Tuning a nanobody against a RelE/ParE family toxin

A tyrosine stands out from a helix of this type II toxin-antitoxin system RelE/ParE family toxin, offering a binder both an aromatic ring and a hydroxyl. Beside it lie a hydrophobic patch and the edge of a beta strand.

The target sequence is: MKFDIHLSSSAQKFLKRTSKDCYQRIVKRLEELSEDPFPASARRVIGRKEKVFRVRVGNYRILYVVYLDRNTVLISNIDKRPRVYRK

The starting nanobody is: QVKLEESGGGSVQTGGSLRLTCAASGRTEDIDTVGWFRQAPGKEREFVSGITWLYGVAGYADSVKGRFTISRDNAKNTVDLQMNSLKPEDTAIYYCAARDPLRFSRSASSYAYWGQGTQVTVSS

All structures and outcomes here come from computation, and no affinity has been measured. Residues are numbered sequentially along each chain, not by an antibody scheme.

The target's tyrosine is Y23, and the nanobody surrounds it with CDR2 residues T52, L54, Y55 and V57. In CDR3, F104 rests on target I5, V27 and L30 and shares a backbone hydrogen bond with I5, while R103 and S105 hydrogen-bond to target H6 and D4. Every edit is made in the nanobody, and each variant is compared with the current lead, initially this starting design.

The first variant combines T52D and L54I, at residues lying against target Y23, with S107R, at a CDR3 serine that grazes target D4. It is predicted to impair binding. The model cannot place this nanobody with confidence, so there are no new contacts to explain the loss.

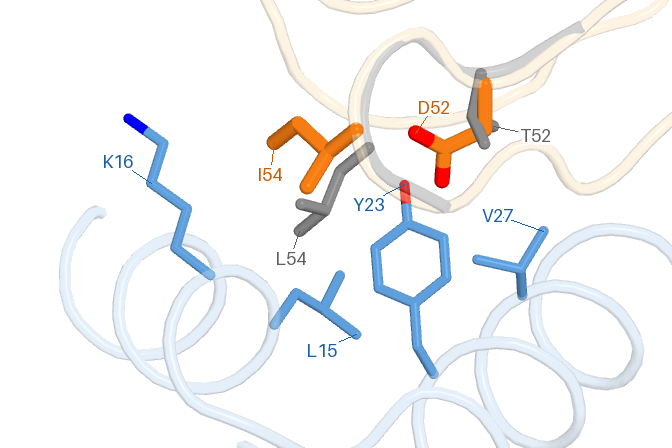
L54I and T52D, overlaid on the earlier pose near target L15, K16, Y23 and V27, with old side chains gray, new ones orange and target residues blue. Throughout, dashed lines are the polar contacts of just the one model drawn; the text goes by what most predictions agree on, which may be fewer bonds.

The next variant again makes T52D, against target Y23, and S107R, near target D4, adding D32E at a CDR1 residue with no stable contact. This too is predicted to impair binding. The pose is uncertain, and the blame cannot be divided among the edits.

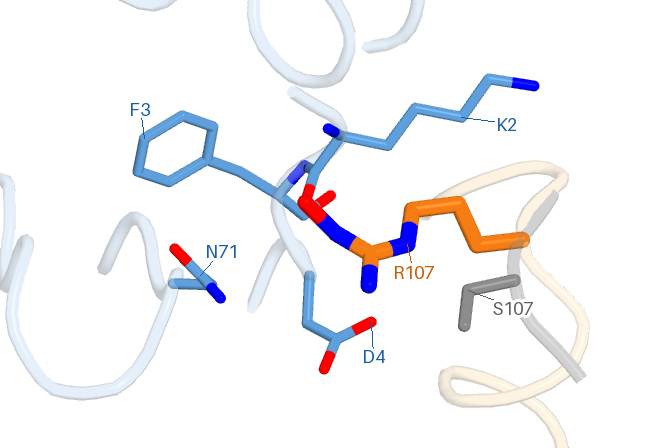
S107R with target K2, F3, D4 and N71.

T52D and S107R are then joined by P101T, at a CDR3 proline that only brushes target Q12. The combination is predicted to improve binding and becomes the current lead. In a shifted pose, D52 hydrogen-bonds to target Y23, T101 contacts target L7 and Q12, and R107 lies along target D4, hydrogen-bonding to T72 and the backbone of R70 and N71. Nanobody R103 also gains a salt bridge to target E31. The added polar contacts plausibly help, but the same two edits featured in both earlier losses, so their company seems to matter.

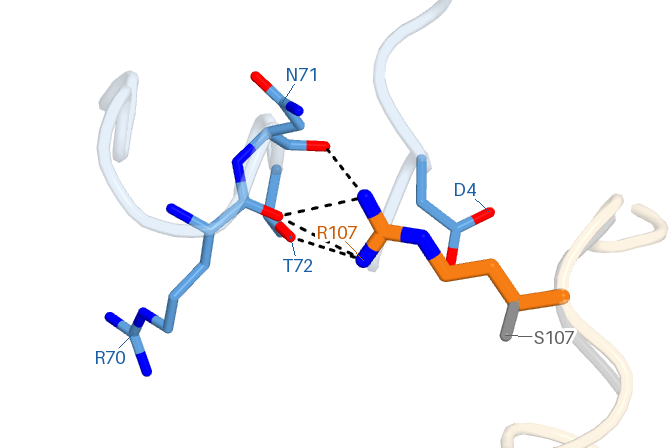
S107R with target D4, R70, N71 and T72, the old binder overlaid on the new pose.

V34M in CDR1, W53F in CDR2 and S109E in CDR3 change residues that make no lasting contact with the target. Together they are predicted to improve binding, and all are carried forward. The new side chains also stay clear of the target, so contacts do not explain the gain. An effect on loop shape is possible.

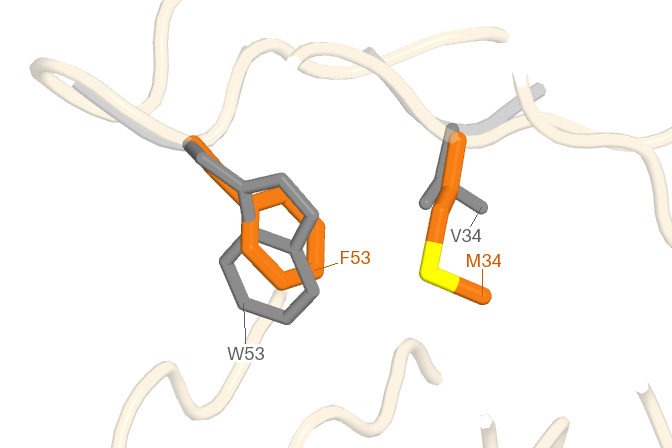
V34M and W53F, with no target residue close enough to be drawn.

T33A and R99M alter residues away from the interface, while L54I changes a leucine touching target Y23. The variant is predicted to impair binding severely. No dependable pose emerges, leaving the cause open.

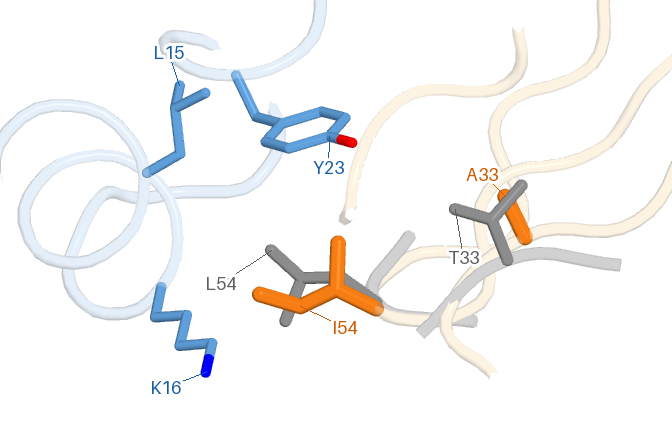
L54I and T33A with target L15, K16 and Y23.

L54I, against target Y23, is next paired with the CDR1 edits E29D and D32E. Nanobody E29 has no stable partner, but in the current lead D32 forms a salt bridge with target K16. The set is predicted to impair binding greatly, and the pose is again unreliable. Both acidic swaps keep their charge but alter their reach, which might matter for that bridge.

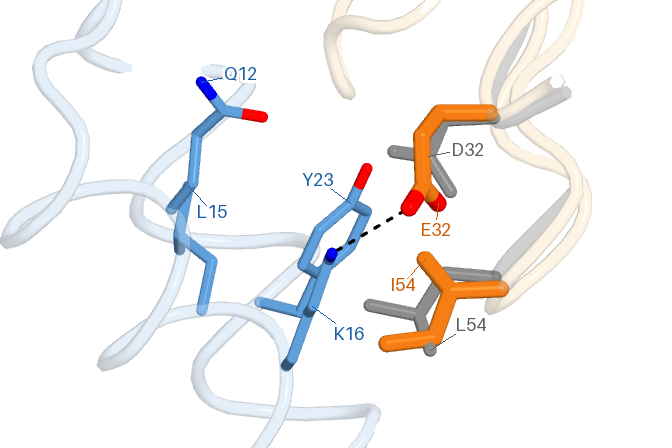
L54I and D32E with target Q12, L15, K16 and Y23.

Now L54I is made alone, replacing the leucine on target Y23 with its isomer. This one edit is predicted to impair binding sharply. I54 loses steady contact with the target, although nanobody Y55 gains hydrogen bonds to the backbone of target L15 and K20. Isoleucine branches closer to the main chain than leucine, and may fit poorly in this lead's arrangement of loops.

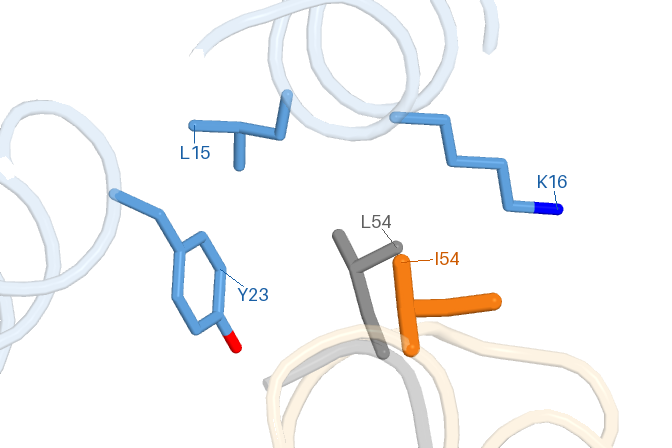
L54I with target L15, K16 and Y23.

R103S shortens a CDR3 arginine that rests on target I5 and forms a salt bridge with target E31. The edit is predicted to improve binding and joins the current lead. S103 merely skims target L7, and nanobody R103 and R106 both give up salt bridges to E31. However, nanobody L102 gains contact with target L7, and F104 with I5. Removing the bulky arginine probably lets the loop settle onto the hydrophobic patch, which seems worth more than the lost charge pairs.

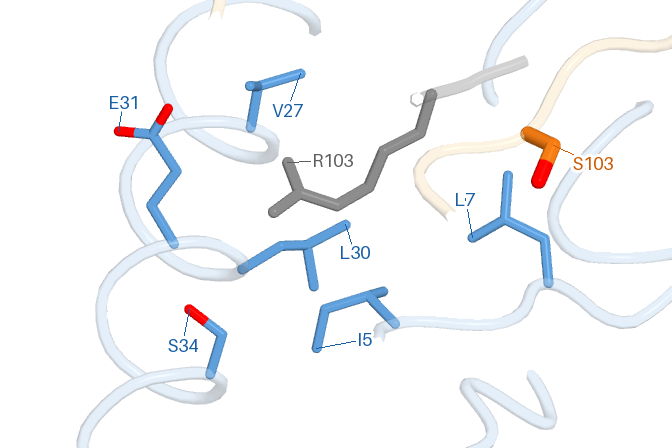
R103S with target I5, L7, V27, L30, E31 and S34.

Y55L replaces a CDR2 tyrosine that hydrogen-bonds to the backbone of target T18 and lies against S19, K20 and Y23. On its own, it is predicted to impair binding heavily, and the complex can no longer be modelled confidently. Leucine has neither the flat ring nor the hydroxyl, and either could be what this spot needs.

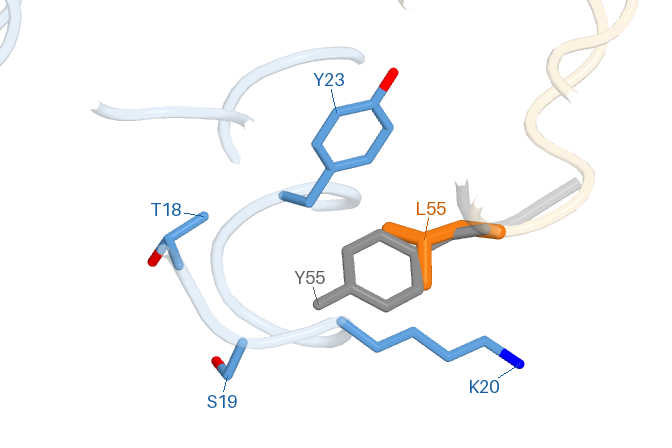
Y55L, overlaid on the earlier pose, with target T18, S19, K20 and Y23.

L54I is tried alone again, now in the lead carrying S103, where the leucine still touches target Y23. This time predicted binding is essentially unchanged, and the lead keeps L54. I54 reaches both target K16 and Y23, while nanobody F104 loses touch with Y23. The fit of isoleucine evidently depends on the rest of the interface, so one background is not enough to judge an edit.

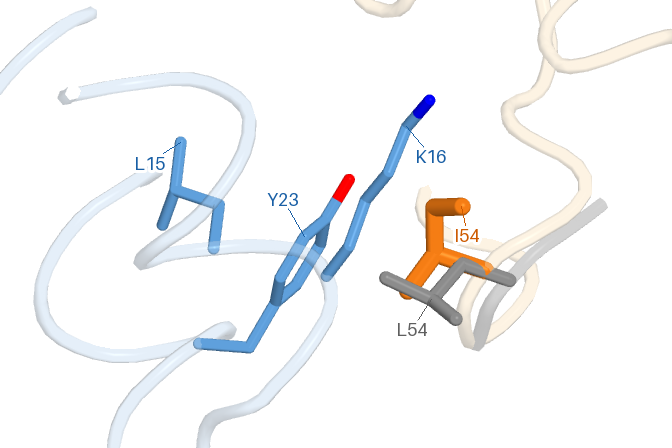
L54I with target L15, K16 and Y23.

The following variant combines L54I, on target Y23, with D100V, at a CDR3 residue without a steady contact, and S103R, at the serine skimming target L7. It is predicted to impair binding substantially. I54 touches target K16 and Y23, and V100 finds no partner. R103 forms a salt bridge with target D4 and a hydrogen bond with H6, while the backbone bond to target I5 passes from nanobody S105 to F104. The returning arginine may move the loop along the strand, though D100V could also contribute.

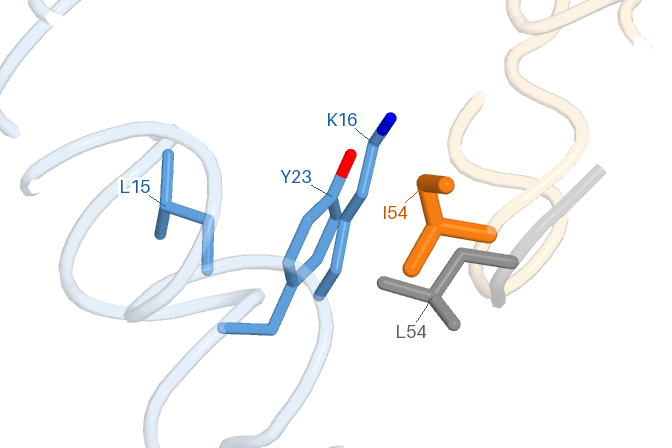
L54I with target L15, K16 and Y23.

D52I, L54N and A58P all fall in CDR2, where D52 hydrogen-bonds to target Y23, L54 leans on it, and A58 just reaches target E31. The trio is predicted to impair binding drastically, with no credible pose. Exchanging polar and nonpolar character around Y23 may spoil the fit, and proline may strain the backbone.

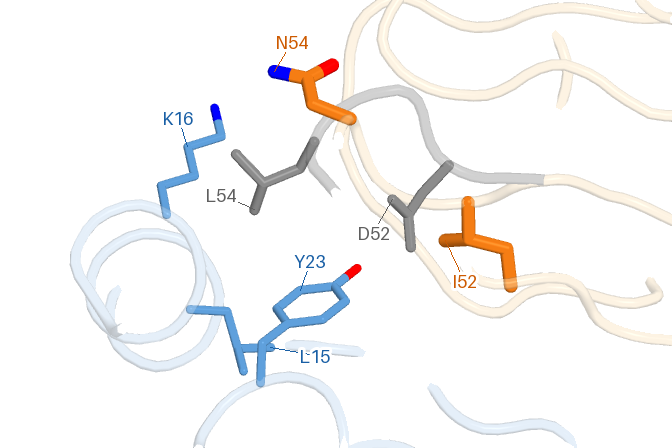
D52I and L54N, overlaid on the earlier pose, with target L15, K16 and Y23.

L54I, at target Y23, next accompanies F104V and R107T. Nanobody F104 now spans target I5, L7, L15, Y23, V27 and L30, and R107 has a salt bridge to target D4 and hydrogen bonds to R70, N71 and T72. The result is predicted to impair binding markedly. V104 keeps only target I5, V27 and L30, T107 simply rests on D4, and I54 trades Y23 for K16. The smaller side chains likely underfill the patch and fall short of the polar partners.

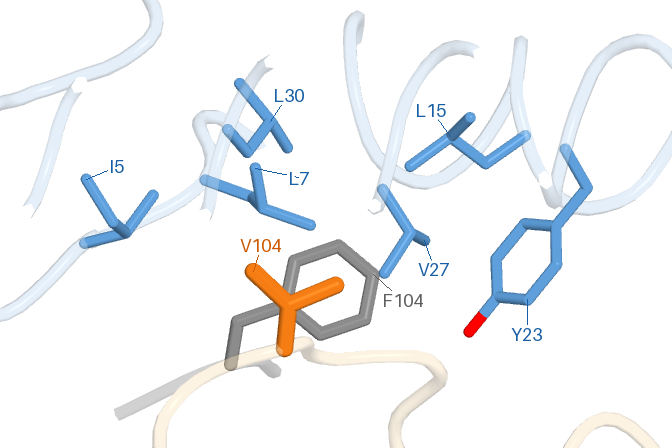
F104V with target I5, L7, L15, Y23, V27 and L30.

Y55R, A58K and F104M replace the tyrosine beside target T18 to K20, the alanine near target E31 and the phenylalanine in the hydrophobic patch. They are predicted to impair binding by a wide margin. Without a trustworthy pose, one can only suspect the loss of both rings, or a new positive charge near target K16 and K20.

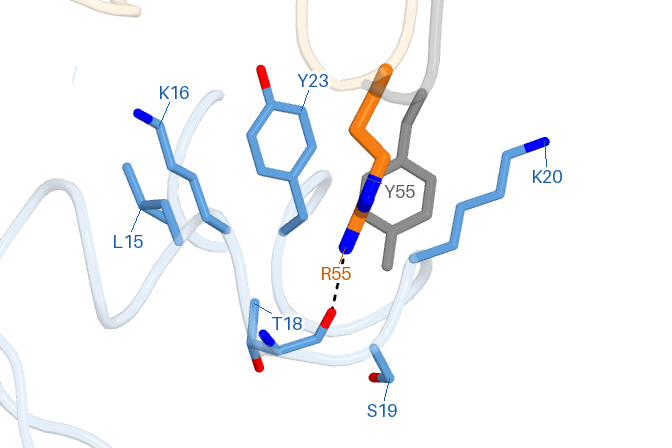
Y55R with target L15, K16, T18, S19, K20 and Y23.

T33V alters a noncontacting CDR1 residue, F104Y adds a hydroxyl to the ring in the target's hydrophobic patch, and R107S removes the arginine paired with target D4. This variant is predicted to impair binding strongly and yields no convincing pose. Burying a hydroxyl among nonpolar side chains may be costly, as may losing the arginine's bonds.

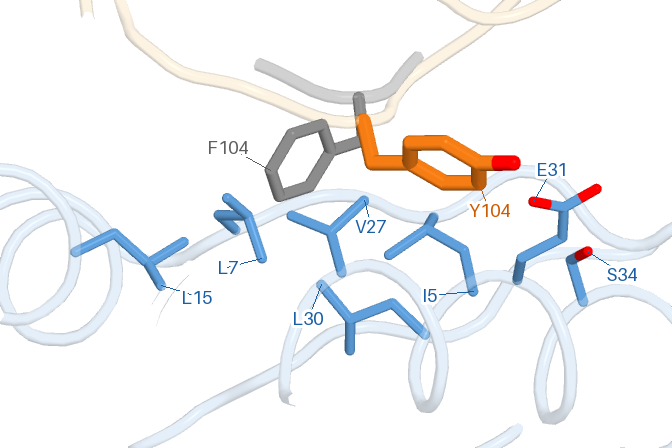
F104Y with target I5, L7, L15, V27, L30, E31 and S34.

R106D reverses the charge of a CDR3 residue that touches target M1 and hydrogen-bonds through its backbone to target D4. The reversal is predicted to impair binding considerably. D106 sits near the like charge of D4, the pose shifts, and nanobody L102 and F104 lose target L7 and I5, respectively. Repulsion probably dislodges the loop, and new hydrogen bonds to target Q12 do not compensate.

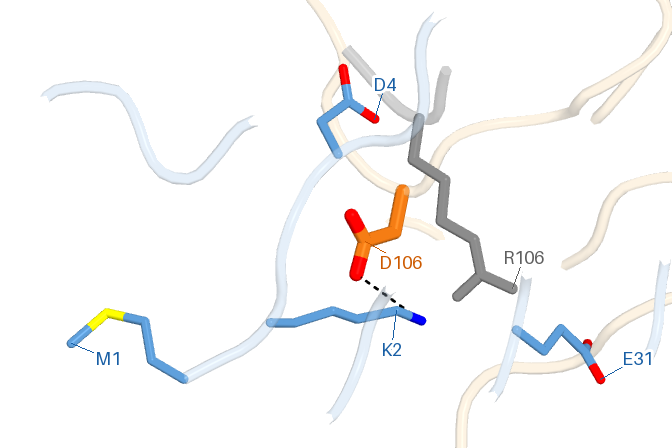
R106D with target M1, K2, D4 and E31.

Y55F removes the hydroxyl from the tyrosine bonded to target T18, V57P changes a valine on target Y23, and R107L replaces the partner of target D4. Together they are predicted to impair binding severely, and the pose is unresolved. Lost hydrogen bonds are a plausible cause, but this grouping cannot show whether the hydroxyl itself matters.

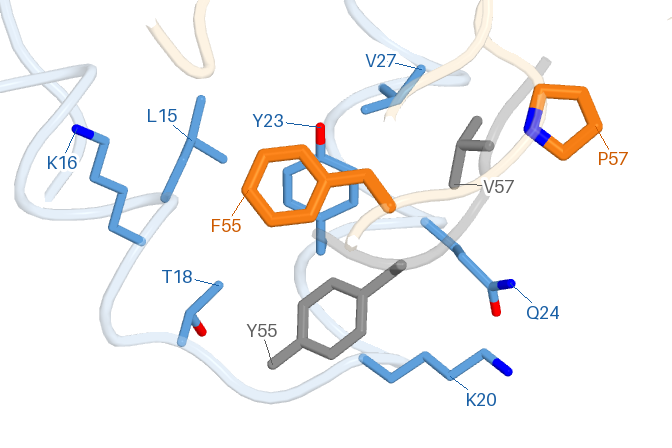
Y55F and V57P, overlaid on the earlier pose, with target L15, K16, T18, K20, Y23, Q24 and V27.

D52S, S103N and R107P change the residues that hydrogen-bond to target Y23, skim L7 and pair with D4, respectively. The set is predicted to impair binding greatly, again without a reliable pose. Proline cannot supply arginine's polar bonds and may distort CDR3, although the other edits could share the blame.

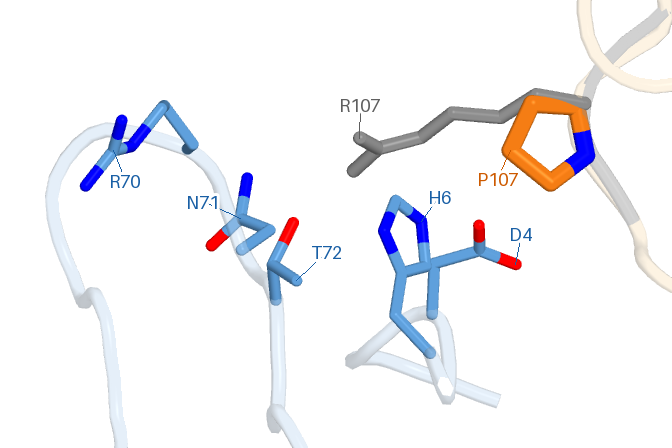
R107P, overlaid on the earlier pose, with target D4, H6, R70, N71 and T72.

A58D, near target E31, and G59W, at a noncontacting CDR2 glycine, come with R107G, at the arginine linking target D4 to R70, N71 and T72. This is predicted to impair binding heavily. Neither D58 nor W59 holds a contact, and G107 only grazes D4. Losing the arginine's network is the most visible explanation, though it is not tested alone.

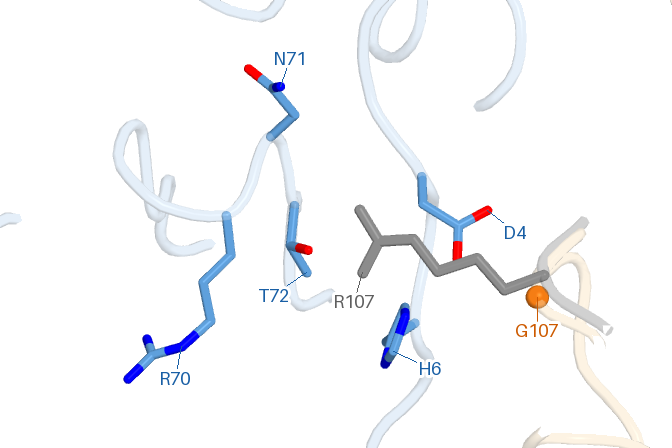
R107G with target D4, H6, R70, N71 and T72.

The best design overall is the lead reached with R103S, which also carries V34M, T52D, W53F, P101T, S107R and S109E. Its interface is modelled confidently, and it is predicted to bind far better than the start.

Its sequence is: QVKLEESGGGSVQTGGSLRLTCAASGRTEDIDTMGWFRQAPGKEREFVSGIDFLYGVAGYADSVKGRFTISRDNAKNTVDLQMNSLKPEDTAIYYCAARDTLSFSRRAESYAYWGQGTQVTVSS

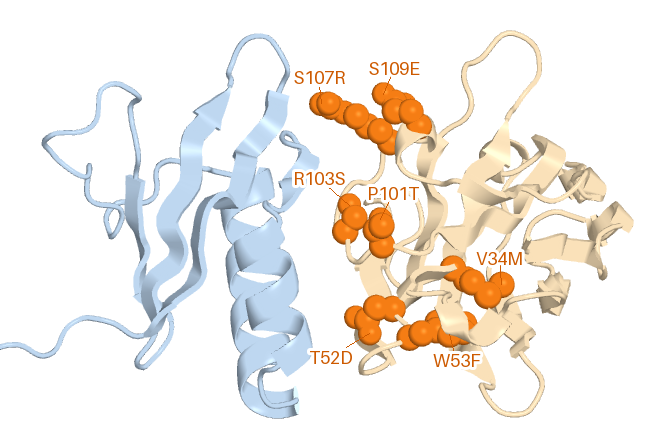
The whole final complex, with the target pale blue, the binder pale orange and side chains that differ from the start as orange spheres.

The predictions favor a binder that encloses target Y23 with CDR2: aspartate at 52 for a hydrogen bond, leucine at 54 and valine at 57 for nonpolar contact, and tyrosine at 55 to reach the backbone of target T18. In CDR3, they favor phenylalanine at 104 to fill the hydrophobic patch, leucine at 102 against target L7, L15 and K16, and a small serine at 103. Along the target's strand, nanobody S105 bonds to D4 and I5, R106 holds D4 through its backbone, and R107 ties D4 to R70, N71 and T72.

Single edits argue against leucine at 55, arginine at 103 and aspartate at 106, near target D4. Isoleucine at 54 is at best neutral. Replacing D52, F104 or R107 also looks risky, although each was lost only alongside other edits.